The target was an exosome protein from the TACK group.

Target sequence: MMKMEISFIVHATEDYDKILNALKNTLGVETRRFSRRDLSGHYGNPLIYCKINLDSRESNTVLTRIRDRLDPIDLQFLKQSIDEYYDRNSLYIRLDKQYLCKGQVKFVITDPIKIVVRNIKLDRLMKILFE

Starting minibinder sequence: SESSDFVYDEIEKVVKEIFKEVIKEKIKNGEKVELSNEELEDVARKSVESLKKKGIKITPFIINRILWLIDDFYAEYLIEHLEKN

Computed backbone of the complex, before any changes:
Amino acid sequence: MMKMEISFIVHATEDYDKILNALKNTLGVETRRFSRRDLSGHYGNPLIYCKINLDSRESNTVLTRIRDRLDPIDLQFLKQSIDEYYDRNSLYIRLDKQYLCKGQVKFVITDPIKIVVRNIKLDRLMKILFE
Amino acid sequence: SESSDFVYDEIEKVVKEIFKEVIKEKIKNGEKVELSNEELEDVARKSVESLKKKGIKITPFIINRILWLIDDFYAEYLIEHLEKN
């Protein structure tokens, strides 16, 4: 059965509630179940590590939301180069926090919202994302 | 793919070693434990350089995997050392 993990770090300059609301409103994540670990940085500045595990139905909802809202350039690269994001029955993608807060989905290199989808065969994943 | 399993194990080993060295040097120098985005990208760059020397072809997936591992090691490290309690 397909499963999804979403995780990220909230830095002192960022708004925890805003990011969780973005995950709820943009991707359909039931955010009440996020685990939260409060961390204290070197100068006492707060950092928050957030993680949630989603079942197969929730994972399918999030994937379809991503498909529908992903920047067209990123969607085309994902389709043309799926093997750059998918290996061993797992999809690995990294989403921009700021775009997500605007209701948009865009890939990012640094400080991402990390999403791994596990236990999904490539042909099934391709159907969900591109059909 | 079977060869990608060996490559991924080597990537993980290299990234972990470089991450640990960066952290140890910061502690030795009395610097703050948190890493900036620039420092995390430096770990990635050093990892890419090390893997190239080992003959591993650097693809966009390999780069994404390196970044993924750095994020995991950093989160684990922060939890171990900075979690309240």
């Amino acid at each position: 059965m397909m499963k999804m993990e979403i995780s990220f770090i909230v830095h002192a300059t960022e708004d925890y509630d805003k990011i969780l609301n973005a995950l709820k409103n943009t991707l359909g994540v039931e955010t009440r179940r996020f685990s939260r670990r409060d961390l204290s940085g070197h100068y006492g500045n707060p950092l928050i590590y957030c993680k949630i595990n989603l079942d197969s139905r929730e994972s399918n909802t999030v994937l379809t939301r991503i498909r529908d809202r992903l920047d067209p350039i990123d969607l085309q690269f994902l389709k043309q180069s799926i093997d750059e994001y998918y290996d061993r029955n797992s999809l690995y993608i990294r989403l921009d926090k700021q775009y997500l807060c605007k209701g948009q989905v865009k890939f990012v290199i640094t400080d991402p919202i990390k999403i791994v989808v596990r236990n999904i065969k490539l042909d099934r994943l391709m159907k969900i994302l591109f059909e | 793919s079977e060869s990608s399993d060996f490559v991924y194990d080597e990537i993980e080993k290299v990234v972990k070693e470089i991450f640990k060295e960066v952290i140890k040097e910061k502690i030795k120098n009395g610097e703050k434990v948190e890493l900036s985005n620039e420092e995390l990208e430096d770990v990635a760059r050093k990892s890419v350089e090390s893997l190239k020397k080992k003959g591993i072809k650097i693809t966009p997936f390999i780069i994404n995997r390196i970044l993924w591992l750095i994020d995991d090691f950093y989160a684990e490290y922060l939890i171990e050392h900075l979690e309240k309690n």

All structures and binding changes described here were predicted by computation, and none was observed in an experiment.

## Variant 1: L82A

The predicted effect of L82A was a decrease in binding. Binder Leu82, at the end of helix 3, had rested against target Ser40 and shared a main-chain hydrogen bond with it. The alanine variant could not be placed reliably on the target. Alanine has the same backbone groups, so the leucine side chain probably helped hold them in position. The starting design remained the baseline.

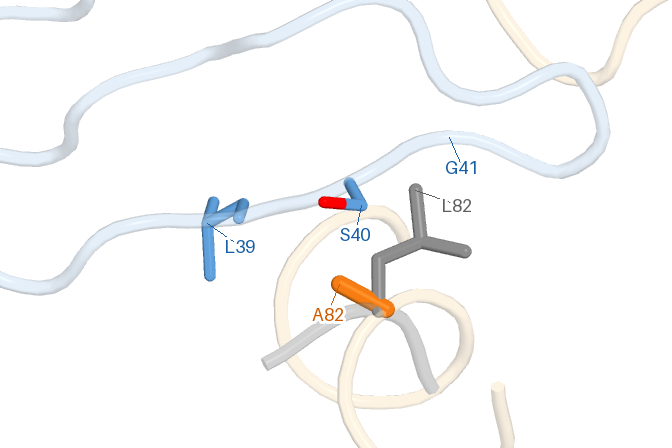
L82A, with the old side chain in gray, the new one in orange, and target Leu39, Ser40 and Gly41 in blue. These views use one predicted model apiece and draw its polar contacts as dashes; the text goes by what most predictions agree on, which may be fewer bonds.

## Variant 2: E34I, N64D, R65K, L78M

Together, E34I, N64D, R65K and L78M seemed to hurt binding in the model. Binder loop residue Glu34 had hydrogen-bonded to the backbone of target His42. On binder helix 3, Leu78 had touched target Leu39, Asn64 had grazed target Glu84 and Tyr85, and Arg65 had sat near the like charge of target Arg88. No dependable complex emerged, leaving the responsible mutation unclear, and none was kept.

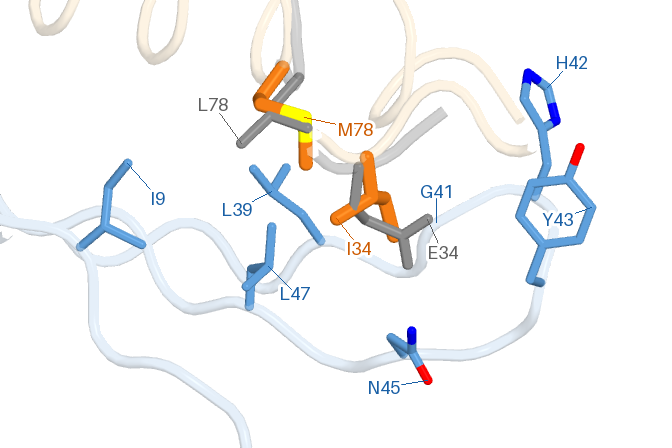
L78M and E34I, with target Ile9, Leu39, Gly41, His42 and Leu47.

## Variant 3: W68N

Relative to the baseline, W68N was predicted to bind far better. In the middle of binder helix 3, Trp68 had lain across target Tyr92, Arg94, Lys114, Ile115 and Val116. Asparagine retained only the contacts with Tyr92 and Lys114, including a backbone hydrogen bond to the latter. Elsewhere, however, binder Phe61 gained target Tyr86 and Tyr92, and binder Asn37 reached target Thr110. The bulky indole may have kept neighboring surfaces from settling together. This variant became the baseline.

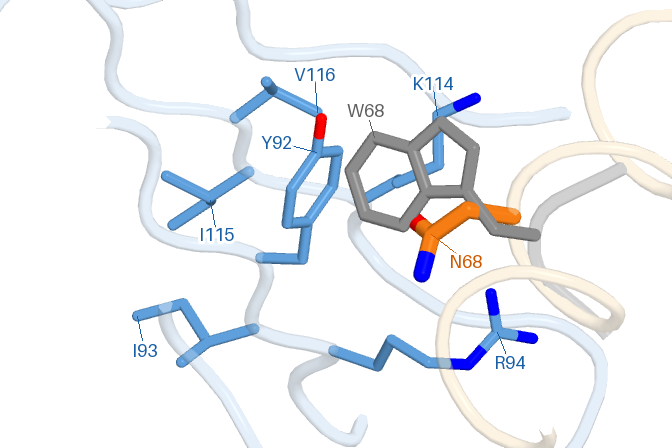
W68N, with target Tyr92, Arg94, Lys114, Ile115 and Val116.

## Variant 4: N37Y

With N37Y introduced, binding was expected to stay about the same. On binder helix 2, tyrosine kept the asparagine's contact with target Thr110 and added a hydrogen bond to target Asp111. Binder Glu41 meanwhile lost touch with Thr110, perhaps cancelling the gain. The mutation was not carried forward.

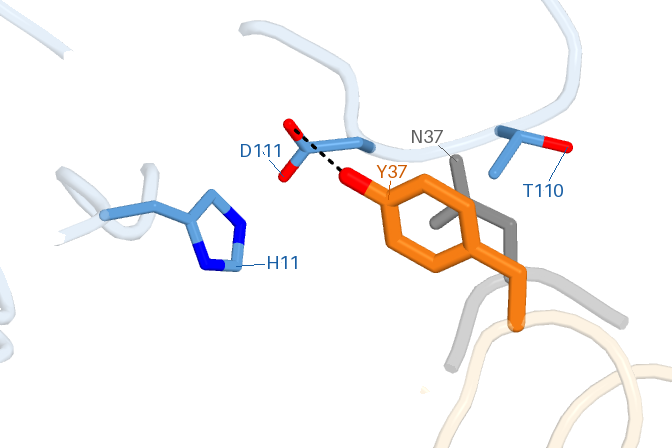
N37Y, with target His11, Thr110 and Asp111.

## Variant 5: N64D

For N64D, the computed change was a large drop in binding. Asn64, on binder helix 3, had hydrogen-bonded to the backbone of target Tyr92, whereas aspartate merely lay against target Tyr85. Binder Phe61 lost target Tyr86 and Tyr92, and new hydrogen bonds from binder Arg65 and Asn68 did not compensate. Unlike an amide, a carboxylate cannot donate a hydrogen bond, which may explain the loss. Asn64 stayed.

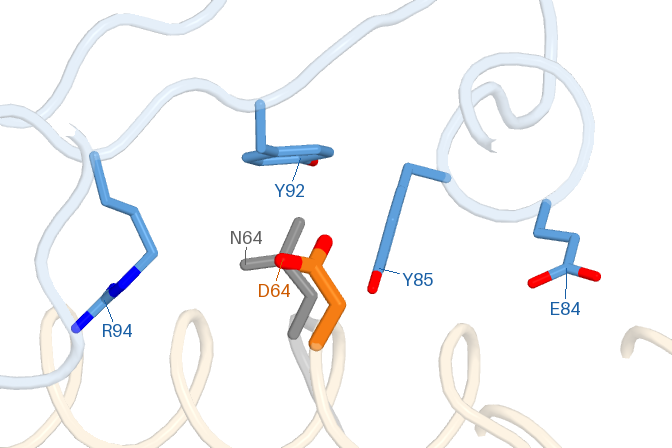
N64D, with target Glu84, Tyr85, Tyr92 and Arg94.

## Variant 6: L82I

L82I appeared to hurt predicted binding badly. Isoleucine leaned on target Leu39 and gave up the leucine's packing and main-chain hydrogen bond with target Ser40. The binder loop carrying Lys32 and Glu34 also lost contacts with target Gly41 and His42. Branching next to the backbone probably fitted this helix end poorly. Taken with the alanine result, this suggested that leucine's particular shape mattered, and it was retained.

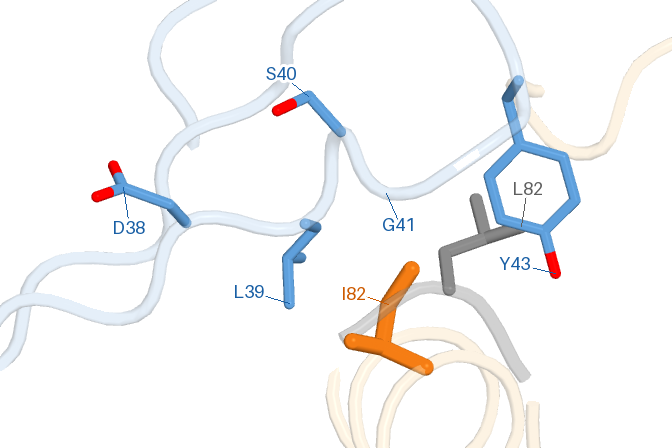
L82I, with target Asp38, Leu39, Ser40 and Gly41.

## Variant 7: Y8L, L67R, N68D, E83Q

Compared with the baseline, the variant carrying Y8L, L67R, N68D and E83Q was predicted to bind far worse. Binder Tyr8 had hydrogen-bonded to target Asp87, and binder Glu83 had paired with target Arg37. The new charges replaced binder Leu67, against target Ile109, and binder Asn68, against target Tyr92 and Lys114. The resulting complex was too uncertain to show which change did the damage, and all were dropped.

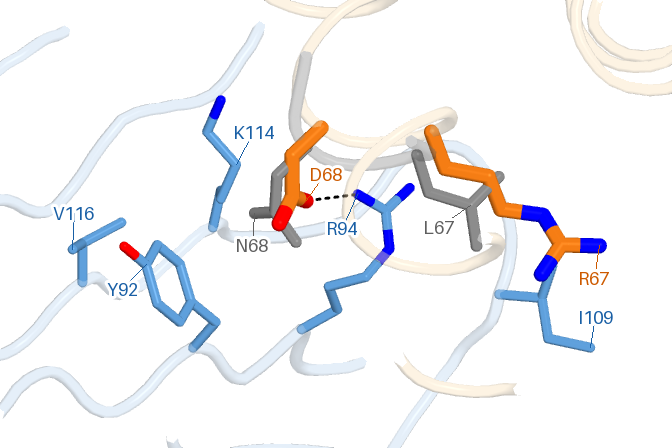
N68D and L67R, with target Tyr92, Arg94, Ile109 and Lys114.

## Variant 8: N68Q

Once N68Q was introduced, binding was expected to weaken sharply. Glutamine still touched target Tyr92 and Lys114 and also reached target Arg94, but the backbone hydrogen bond to Lys114 disappeared. Binder Glu34 lost its bond to target His42, and binder Phe61 lost target Tyr86. As with tryptophan, a side chain larger than asparagine seemed to disturb the wider fit. Asn68 was kept.

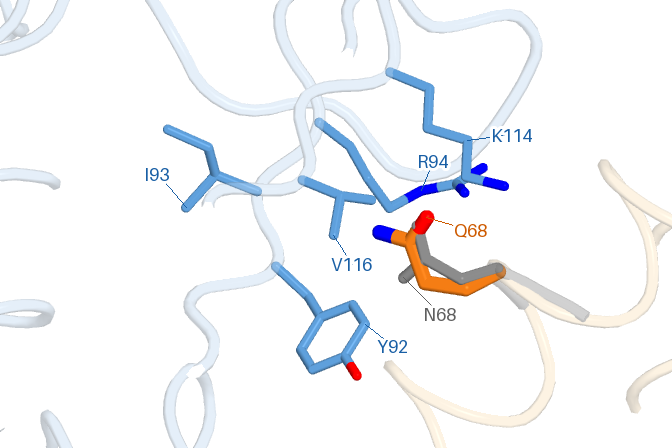
N68Q, with target Tyr92, Arg94 and Lys114.

## Variant 9: Y8W, N37K, E41K, E83Q

The modelled result of Y8W, N37K, E41K and E83Q was a large decrease in binding. On binder helix 1, Trp8 still touched target Arg88 but lacked the tyrosine's hydrogen bond to target Asp87. Binder Gln83 made a hydrogen bond to target Arg37 in place of a salt bridge. Binder Lys37 exchanged target Thr110 for Asp111, while binder Lys41 stayed on Thr110. The lost polar pairings may have contributed, as may loop contacts lost at target His42. The set was discarded.

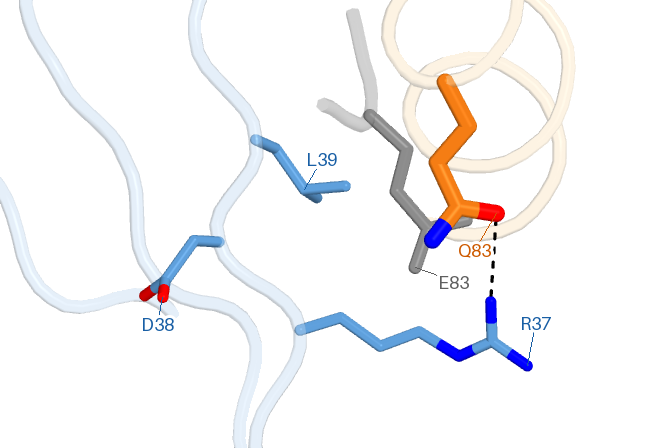
E83Q, with target Arg37, Asp38 and Leu39.

## Variant 10: L67Y

L67Y seemed not to matter for predicted binding. On binder helix 3, tyrosine preserved the leucine's contact with target Ile109 and extended to target Thr110. The site apparently had room for a ring but gained little from it, so Leu67 remained.

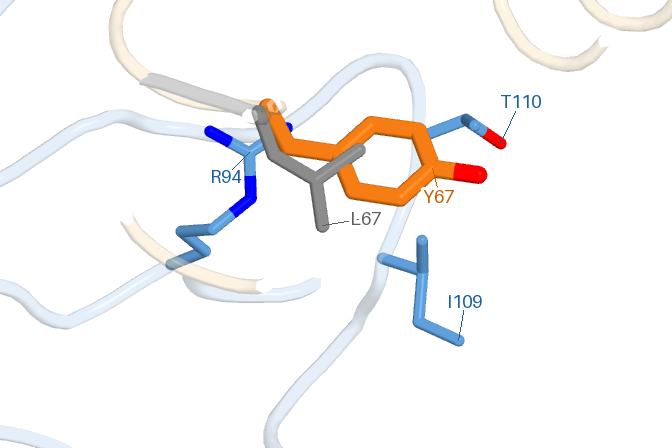
L67Y, with target Arg94, Ile109 and Thr110.

## Variant 11: D71V

Against the baseline, D71V was computed to bind far worse. Asp71, on binder helix 3, had formed a salt bridge with target Arg94 while touching target Pro112 and Lys114. Valine yielded no trustworthy arrangement of the two proteins, plausibly because this basic patch needed an acidic partner. The mutation was dropped.

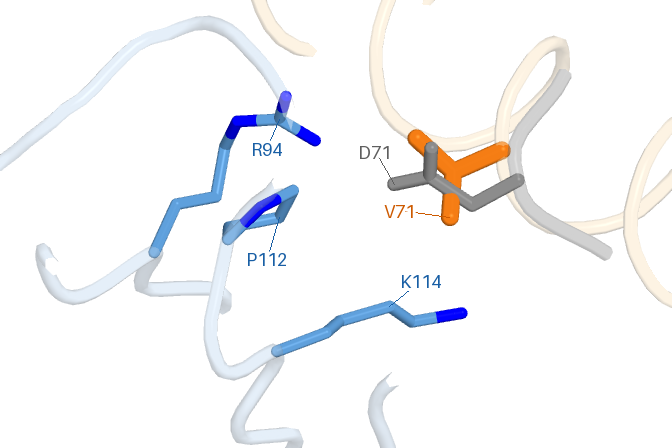
D71V, with target Arg94, Pro112 and Lys114.

## Variant 12: S4M, F61Y, A75E, L78I

With S4M, F61Y, A75E and L78I in place, binding was expected to weaken greatly. Binder Ser4 had only brushed target Arg88, but binder Phe61 had nestled against target residues Glu84 through Asp87 and Tyr92. Binder Ala75 had faced target Tyr49, and binder Leu78 had met target Leu39 and Leu47. Extra polarity or altered shape could have upset these contacts, though no reliable complex was available to show it. The baseline stood.

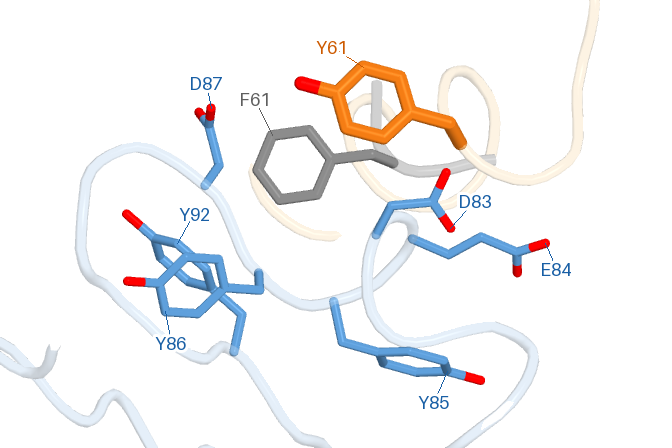
F61Y, with target Glu84, Tyr85, Tyr86, Asp87 and Tyr92.

## Variant 13: E41L

The predicted effect of E41L was an increase in binding. On binder helix 2, both glutamate and leucine lay against target Thr110, so the contacts alone did not explain the gain. Leucine may have suited the threonine's methyl group without the cost of partly burying a charge. E41L joined W68N in the baseline.

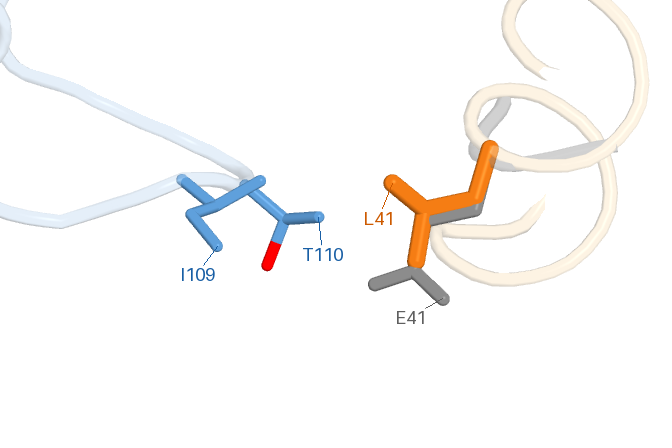
E41L, with target Ile109 and Thr110.

## Variant 14: K32R, N64T, N68Q, K84R

In the model, K32R, N64T, N68Q and K84R together seemed to hurt binding. Binder Arg32 added target Tyr43 to its contact with His42, and binder Arg84 behaved like the lysine before it. Binder Thr64 bonded to the backbone of target Glu84 rather than Tyr92, and binder Gln68 again lacked the backbone bond to target Lys114. Its earlier result made N68Q a suspect, although it was not isolated here. None was retained.

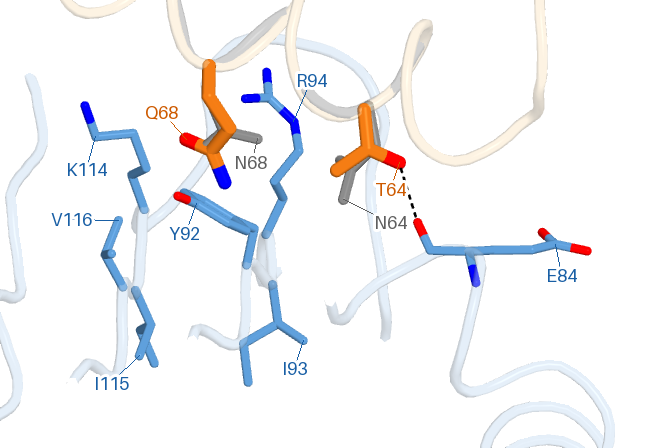
N68Q and N64T, with target Glu84, Tyr92, Arg94 and Lys114.

## Variant 15: D71E

Relative to the baseline, D71E was predicted to bind worse. Glutamate preserved the salt bridge to target Arg94 but rested on target Pro112 instead of Lys114. Binder Asn68 gained a hydrogen bond to Arg94 while losing target Tyr92 and its backbone bond to Lys114, and binder Leu67 left target Ile109. The longer acid probably displaced its neighbors, implying that reach mattered alongside charge. Asp71 stayed.

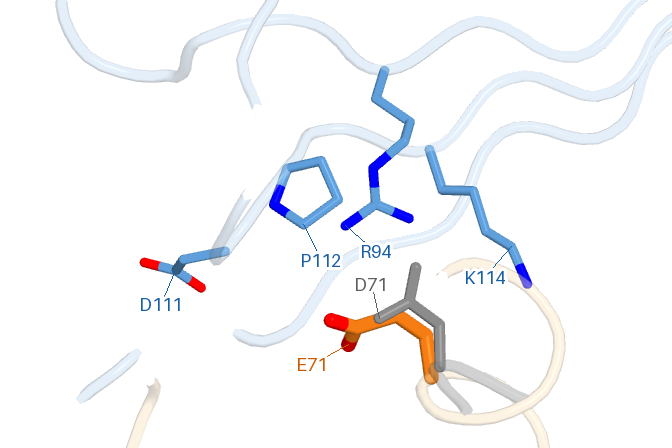
D71E, with target Arg94, Pro112 and Lys114.

## Variant 16: K32S

With K32S introduced, binding was expected to change little. Serine touched target His42, as lysine had. In the same binder loop, Glu34 traded its packing against His42 for contacts with target Asn45 and Leu47. The long, charged side chain looked dispensable, but the baseline was unchanged.

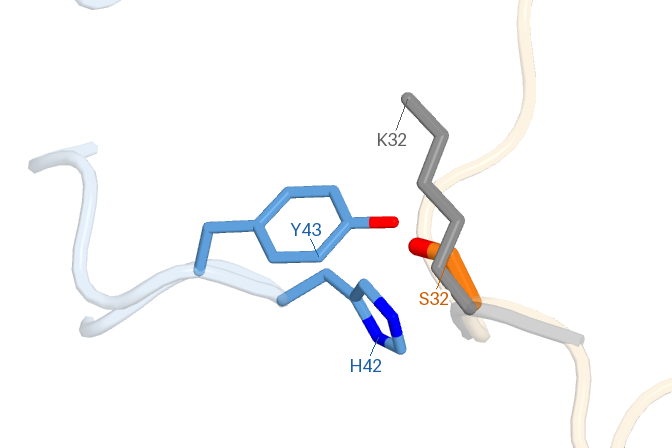
K32S, with target His42 and Tyr43.

## Variant 17: K32S, P60G, R65F, Y77A

For K32S, P60G, R65F and Y77A combined, the computed change was a gain in binding. Binder Phe65 kept the arginine's contact with target Tyr92 while removing a positive charge near target Arg88. Binder Ser32 stayed on target His42, binder Gly60 only skimmed target Glu84 where proline had packed, and binder position 77 made no lasting contact either way. Binder Asn64 gained a hydrogen bond to the Glu84 backbone.

Relief of charge repulsion was a plausible explanation, but R65F was never tested alone. All four mutations entered the baseline.

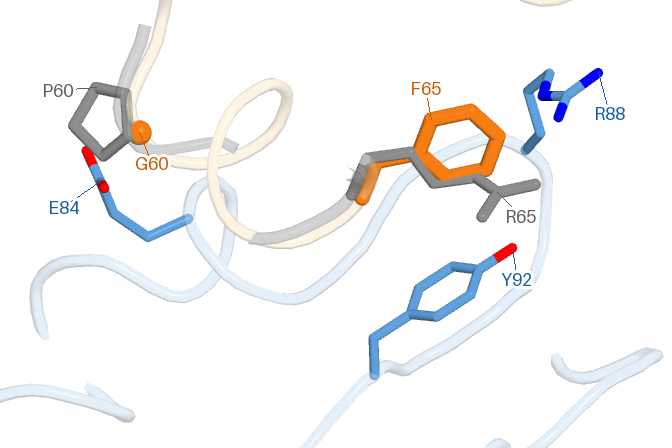
R65F and P60G, with target Glu84, Arg88 and Tyr92.

## Variant 18: F61I

F61I appeared to make little difference to modelled binding. Early in binder helix 3, isoleucine touched the same target residues as phenylalanine, Glu84 through Asp87 and Tyr92. Hydrophobic bulk therefore seemed sufficient without an aromatic ring. Phe61 was kept.

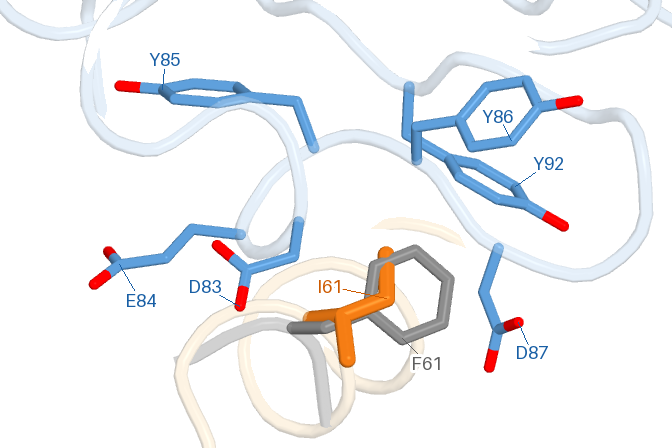
F61I, with target Glu84, Tyr85, Tyr86, Asp87 and Tyr92.

## Variant 19: D5Q, E34Q, N37R, Y74F

Compared with the baseline, the combination of D5Q, E34Q, N37R and Y74F was predicted to bind far worse. Binder Gln5 made only a hydrogen bond to target Arg88, where aspartate had formed a salt bridge. Binder Gln34 left target His42 and Leu47 for His11, and binder Ser32 also lost His42. Binder Arg37 and Phe74 kept their respective target partners, Thr110 and Ile9. Removing the two acids may have been costly, though their effects were not separated from the rest. The set was dropped.

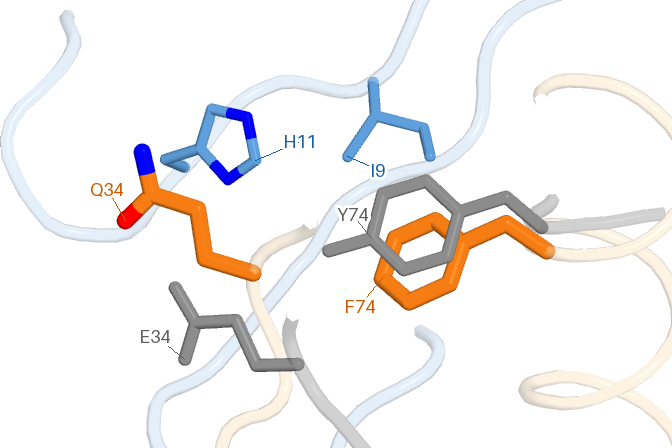
E34Q and Y74F, with target Ile9 and His11 and the old binder laid onto the new pose.

## The final design

The best design was variant 17, which carried K32S, E41L, P60G, R65F, W68N and Y77A. It was predicted to bind far better than the starting design, and its interface was modelled with confidence.

Final sequence: SESSDFVYDEIEKVVKEIFKEVIKEKIKNGESVELSNEELLDVARKSVESLKKKGIKITGFIINFILNLIDDFYAEALIEHLEKN

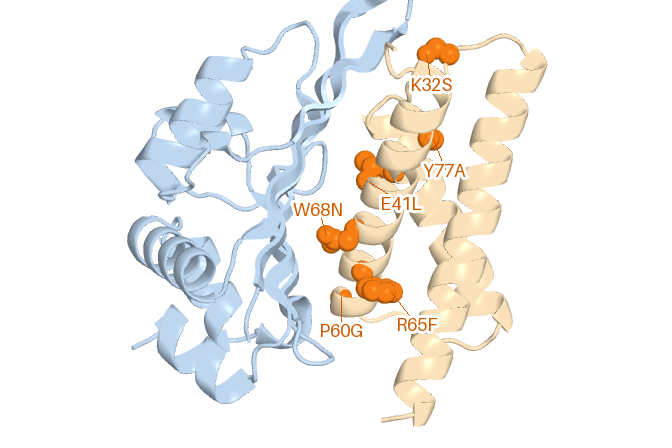
The whole final complex, with the target in pale blue, the binder in pale orange, and side chains that differ from the start as orange spheres.

## What this target wants from a binder

The predictions favored an interface carried by binder helix 3, with short polar side chains at its center: Asn64 bonding to the target backbone, Asn68 against target Tyr92 and Lys114, and Asp71 paired with target Arg94. Nonpolar binder residues suited the surroundings, with phenylalanine or isoleucine at 61, leucine at 41 against target Thr110, and leucine at 82 against target Ser40. Binder Phe65 also fitted, though its support came only from a combined variant.

Combined variants likewise gave tentative support for keeping binder Asp5 and Glu83 opposite target Arg88 and Arg37, binder Tyr8 on target Asp87, and binder Glu34 on target His42. The binder tolerated serine at 32 and tyrosine at 37 or 67, with no clear predicted gain.

The predictions argued against enlarging binder residue 68, placing an acid at 64, neutralizing or lengthening the acid at 71, and shortening or beta-branching residue 82. At these positions, even conservative substitutions weakened modelled binding.